The starting design is a nanobody modelled against a TIGR02301 family protein from Pelagibacterium, with its CDR3 loop lying across the target's helices.

Target sequence: MALLAAPSPVLAVDPPYQGQMERLSEILGSLYMLTPLCGDRTTDWRGQMAELIDLDEPDDDRRARLAGAFNAGYEAYARFYRSCTPSAEIAITRLLTEGETLARDIHQRYAE

Starting nanobody: QVQLVESGGGLVQTGGSLRLSCAASGRTSSIYYMGWFRQAPGKEREFVSSINLNDGKTFYANSVKGRFTISRDNAKNTVYLQMNSLKAEDTAVYYCAADEYDDSIGPMLLVDLYWGQGTQVTVSS

Every structure and binding effect here comes from computation, not measurement. Numbering is sequential along each chain, rather than by an antibody scheme.

The binder's D99, D103 and D112 form salt bridges with target R46, and its S104 hydrogen-bonds to target D54. Binder I105, M108, L109 and V111 lie along a largely nonpolar stretch that includes target M49, I53, A64, A67, F70 and Y74. Outside the loop, framework E44 pairs with target R79. Each candidate mutates the incumbent, the best design so far. Mutated positions always belong to the binder, and their contact partners to the target.

The first candidate is L109T+L110S. L109 rests against R46, A67 and F70, while L110 touches N71 and hydrogen-bonds to it through the backbone. The bottom line on this pair is poorer predicted binding. No reliable placement emerges, so there are no new contacts to read. Two small polar side chains may simply offer too little to the nonpolar patch.

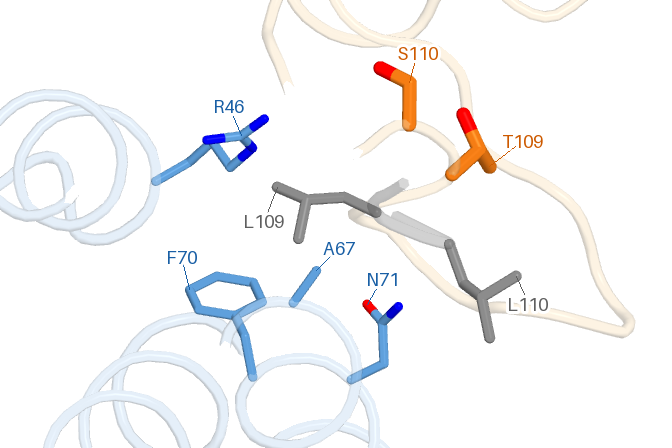
L109T+L110S near target R46, A67, F70 and N71, with old side chains in gray, new ones in orange and target residues in blue. Each close-up shows one of several predicted models, with close polar atoms joined by dashes; the text goes by what most predictions agree on, which may be fewer bonds.

Y101R+L109K replaces a tyrosine lying against R46 and the same leucine at 109. The computed verdict is that binding worsens, again without a dependable pose. Both mutations bring positive charge near a target arginine, which plausibly causes repulsion, and lysine is a poor partner for A67 and F70.

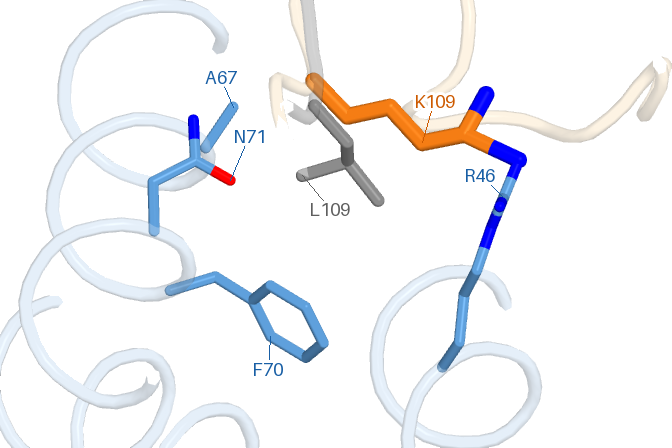
L109K with target R46, A67, F70 and N71.

G106A+L113A changes a glycine that only grazes R46 and a leucine with no consistent target contact. Provided both are present, the binder's hold is predicted to tighten, and this becomes the incumbent. The alanines add no contacts themselves. Elsewhere, binder M108 picks up D60 but loses its backbone bond to N71, and binder I105 leaves A50. Alanine is less flexible than glycine and may steady the loop, but the contacts do not explain the gain or divide the credit.

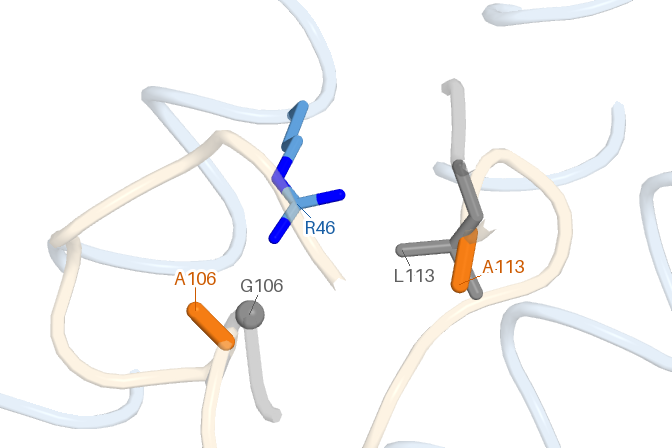
G106A+L113A, shown with target R46.

Next comes M108V+D112N. M108 spans D60, R63, A64 and A67, while D112 packs against Y32, hydrogen-bonds to it and forms a salt bridge with R46. The pair makes predicted binding weaker. V108 reaches only A64 and A67, and N112 keeps only the bond to Y32, although binder I105 now touches R46. Either lost reach or lost charge could be responsible.

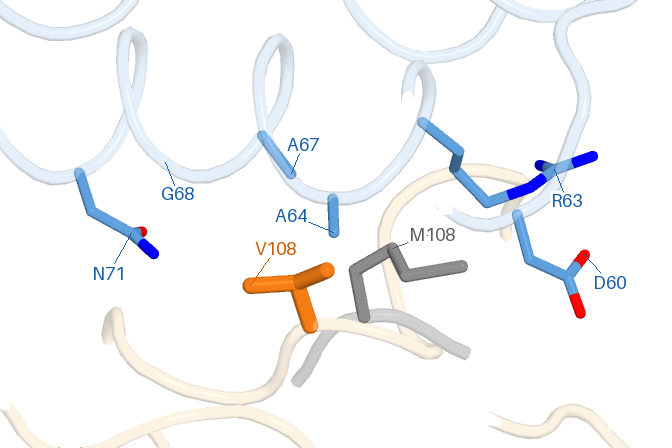
M108V beside target D60, R63, A64, A67, G68 and N71.

Y101W+S104A enlarges the ring against R46 and removes a hydroxyl. In the incumbent, S104 hydrogen-bonds to D54 and the backbone of A50, and its own backbone bonds to R63. The bottom line is that modelled binding is about the same, so the incumbent stays. W101 still rests on R46, while A104 keeps the backbone bond and packs against I53. The serine's hydroxyl appears dispensable, perhaps because the new packing compensates.

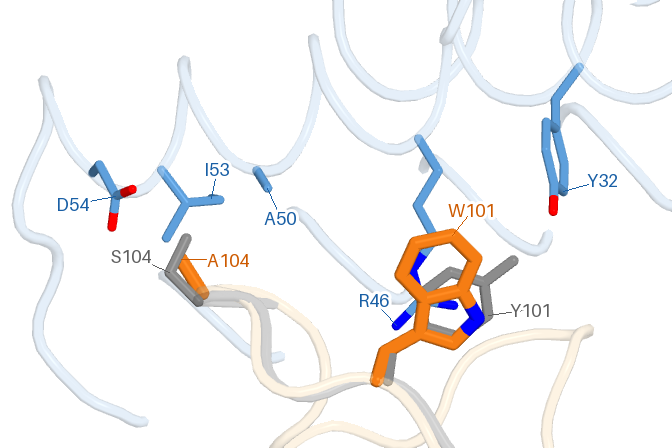
Y101W+S104A with target Y32, R46, A50, I53 and D54.

Y101F+D112K alters the tyrosine on R46 and the aspartate linking Y32 and R46. The predicted verdict is much worse binding, and the binder finds no convincing position. Phenylalanine preserves the ring, so the likelier cause is the charge reversal, which sets a lysine against the target's arginine.

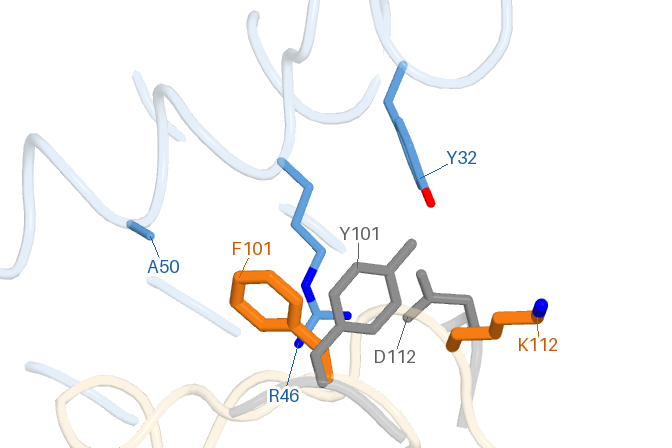
Y101F+D112K laid onto the earlier design's pose, near target Y32, R46 and A50.

Y101I+S104F returns to the ring on R46 and the serine bonded to A50, D54 and R63. With both present, the hold is expected to loosen greatly. I101 still touches R46, and F104 packs against I53 and D54 while keeping the backbone bond to R63. Since alanine was tolerated at 104, bulk seems a better explanation than the missing hydroxyl, though losing the ring at 101 may contribute.

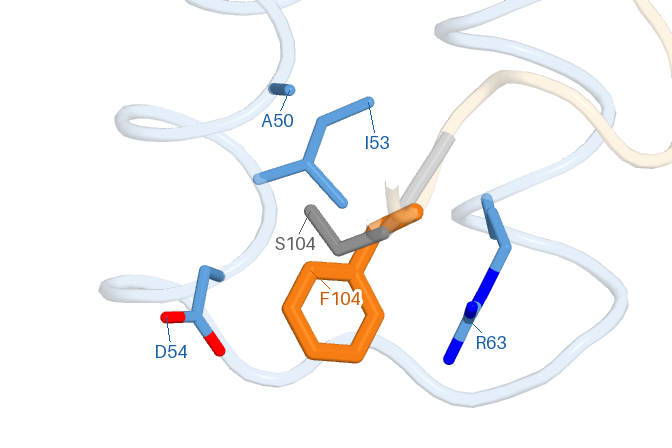
S104F among target A50, I53, D54 and R63.

A106I+L110F enlarges two residues. A106 only brushes R46, and L110, in the incumbent's model, lies against R46, A67 and F70. These mutations make computed binding far weaker, with no trustworthy pose. Either larger side chain might disturb the loop's fit, and this candidate alone cannot say which.

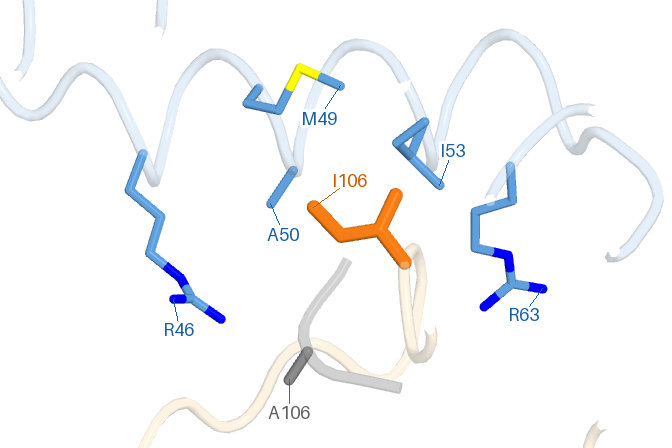
A106I laid onto the earlier design's pose, with target R46, M49, A50, I53 and R63.

Y101S+A106I removes the ring that packs on R46 and again enlarges the alanine nearby. The bottom line is far poorer predicted binding, and the complex remains unresolved. A106I is common to both of these setbacks, suggesting little room for a branched side chain, although it is never tested alone.

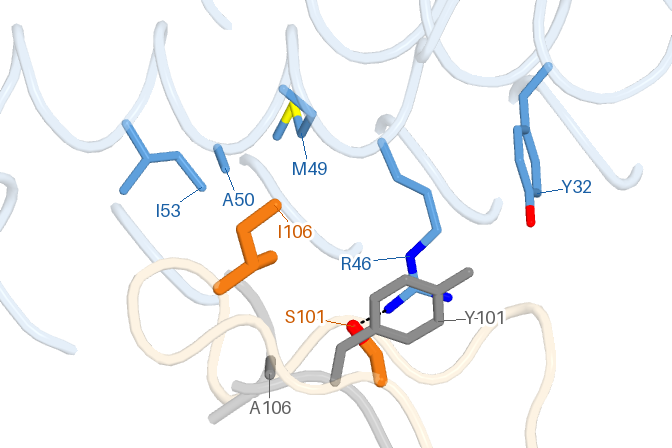
Y101S+A106I near target Y32, R46, M49, A50 and I53.

In D103N+L110G, the aspartate being replaced pairs with R46 and touches A50, while the leucine contacts R46, A67 and F70. The modelled verdict is a large loss of binding. The pose shifts, N103 retains only A50, and G110 hardly reaches N71. Losing a salt bridge while making the loop more flexible probably leaves it poorly anchored.

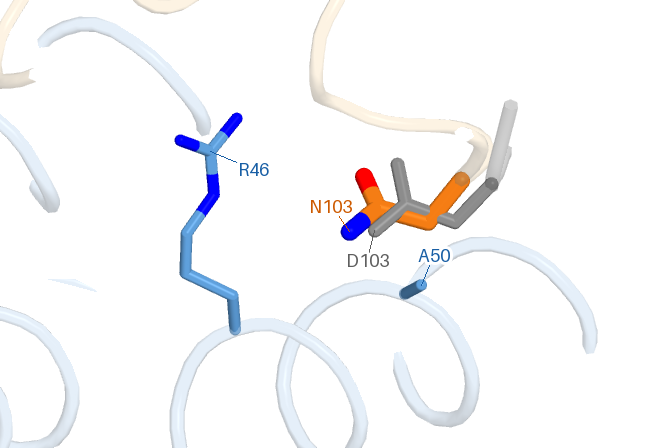
D103N beside target R46 and A50.

Y101W+L110Q puts tryptophan in place of the tyrosine on R46, and glutamine in place of the leucine on R46, A67 and F70. Provided both are present, the predicted hold stays roughly as it is, and neither is carried forward. W101 keeps its contact, Q110 lies against N71 instead, and binder I105 loses A67. Position 110 apparently need not be hydrophobic.

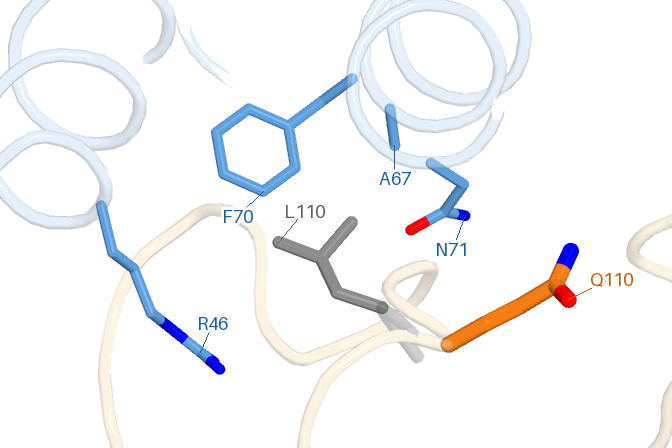
L110Q with target R46, A67, F70 and N71.

D99E+S104T adds a carbon to both the aspartate paired with R46 and the serine bonded to A50, D54 and R63. The pair makes expected binding much weaker and yields no credible pose. Conservative chemistry does not guarantee a fit: threonine's branch may crowd position 104, or the longer glutamate may sit badly by R46.

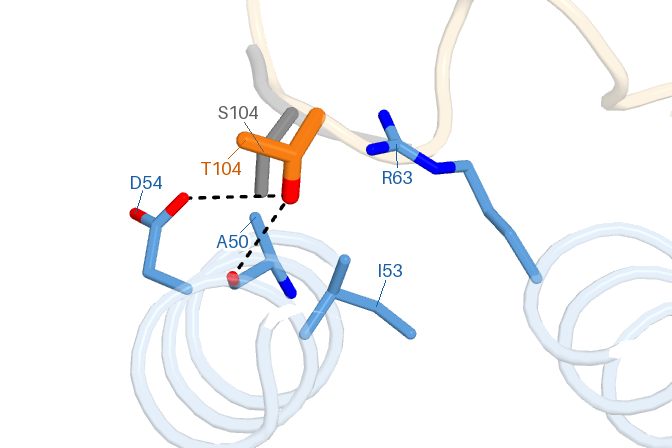
S104T among target A50, I53, D54 and R63.

D103A+S104V changes the aspartate contacting R46 and A50, along with that same serine. The bottom line is far poorer computed binding, with no settled placement. Alanine cannot form the salt bridge, and valine branches as threonine does, so both mutations echo earlier losses and either could be responsible.

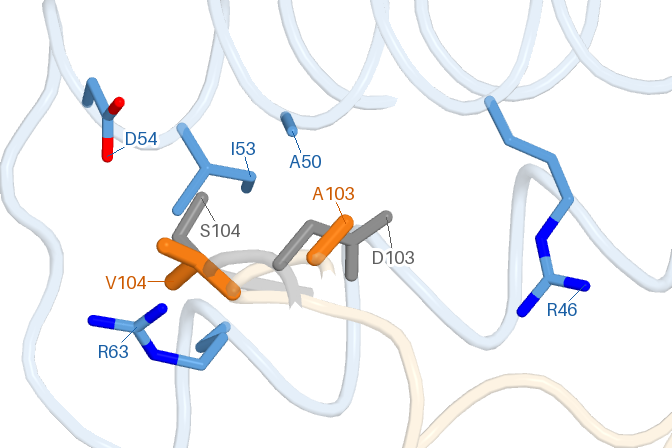
D103A+S104V with target R46, A50, I53, D54 and R63.

F59S+D103R alters a CDR2 phenylalanine resting on D60 and reverses the charge that pairs with R46. The predicted verdict is worse binding. S59 has no lasting contact, while R103 keeps A50 and forms a salt bridge with D54 instead. Binder Y101 gains bonds to the backbones of R46 and G47, and binder I105 trades A67 for A50. However, binder S104 loses its bond to A50, and binder M108 loses D60. The new contacts seem not to repay those given up at R46 and D60.

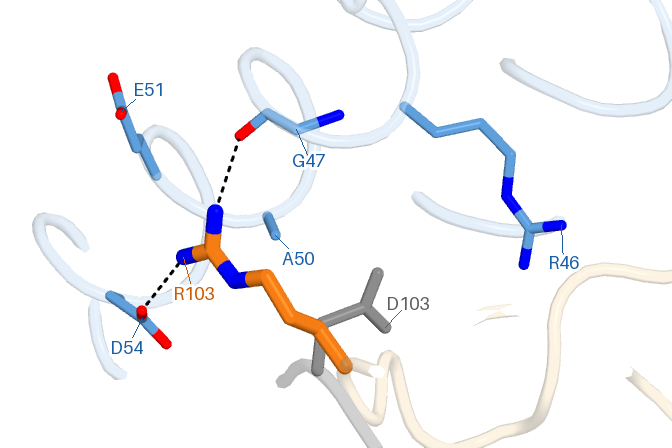
D103R near target R46, G47, A50, E51 and D54.

Y101H+L110F swaps the ring on R46 and replaces the leucine touching R46, A67 and F70. With these in place, the modelled hold is essentially unchanged, and the incumbent remains. H101 packs on R46, while F110 touches N71 and E75 and bonds to N71 through its backbone. Phenylalanine can thus be accommodated at 110, which points more firmly to A106I as the problem in A106I+L110F.

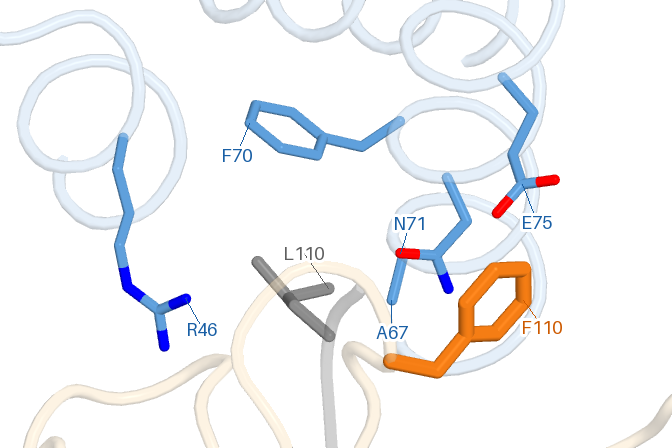
L110F with target R46, A67, F70, N71 and E75.

D99S+L110T replaces an aspartate paired with R46 and the leucine against R46, A67 and F70. The pair makes predicted binding stronger and becomes the incumbent. S99 only skims R46, but T110 packs against N71 and hydrogen-bonds to it through both backbone and side chain. Binder M108 recovers its backbone bond to N71, and binder V111 regains F70. Threonine's fit to the asparagine's amide plausibly helps, while D103 and D112 still balance R46, but neither mutation is tested alone.

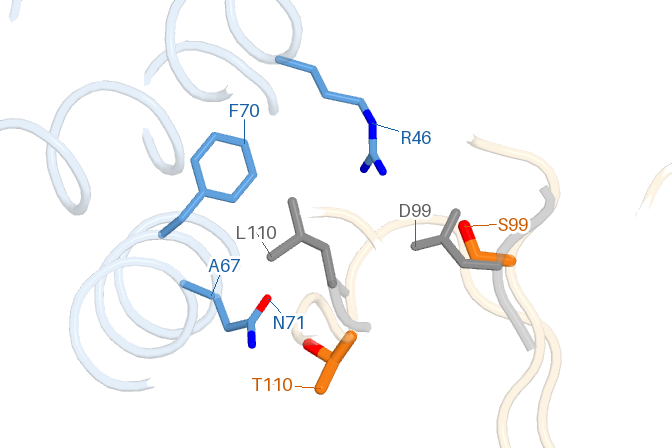
D99S+L110T beside target R46, A67, F70 and N71.

The best design overall therefore carries D99S+G106A+L110T+L113A. Its predicted binding is far better than the starting design's, although the modelled interface is only moderately confident.

Final nanobody: QVQLVESGGGLVQTGGSLRLSCAASGRTSSIYYMGWFRQAPGKEREFVSSINLNDGKTFYANSVKGRFTISRDNAKNTVYLQMNSLKAEDTAVYYCAASEYDDSIAPMLTVDAYWGQGTQVTVSS

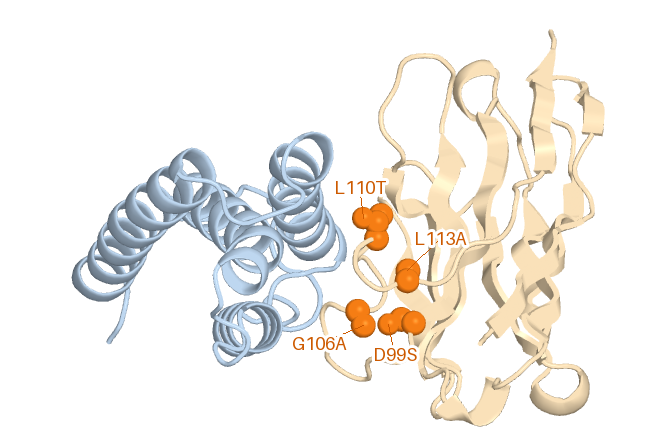
The whole final complex, with the target in pale blue, the binder in pale orange and side chains that differ from the start as orange spheres.

For this target, the predictions favor a CDR3 that surrounds R46 with acidic partners and covers the neighboring nonpolar surface. Binder D103 and D112 supply the charge, and every candidate replacing either fares worse, whereas D99 can be spared. A ring at binder position 101 suits R46, with tryptophan and histidine tolerated alongside tyrosine. The nonpolar contacts come from binder I105 on M49, I53 and A67, the long M108 on D60, R63 and A64, L109 on A67 and F70, and V111 on Y32, F70 and Y74. Position 110 accepts varied side chains, and the best design has threonine there, bonded to target N71. In that design, framework N62 also bonds to target D61.

The predictions favor small residues at binder positions 104 and 106: serine or alanine at the former, alanine at the latter. They argue against bulk or branching there, positive charge beside target R46, shortening binder M108, and polar replacements for binder L109. Because all mutations come in pairs, each of these preferences remains an inference.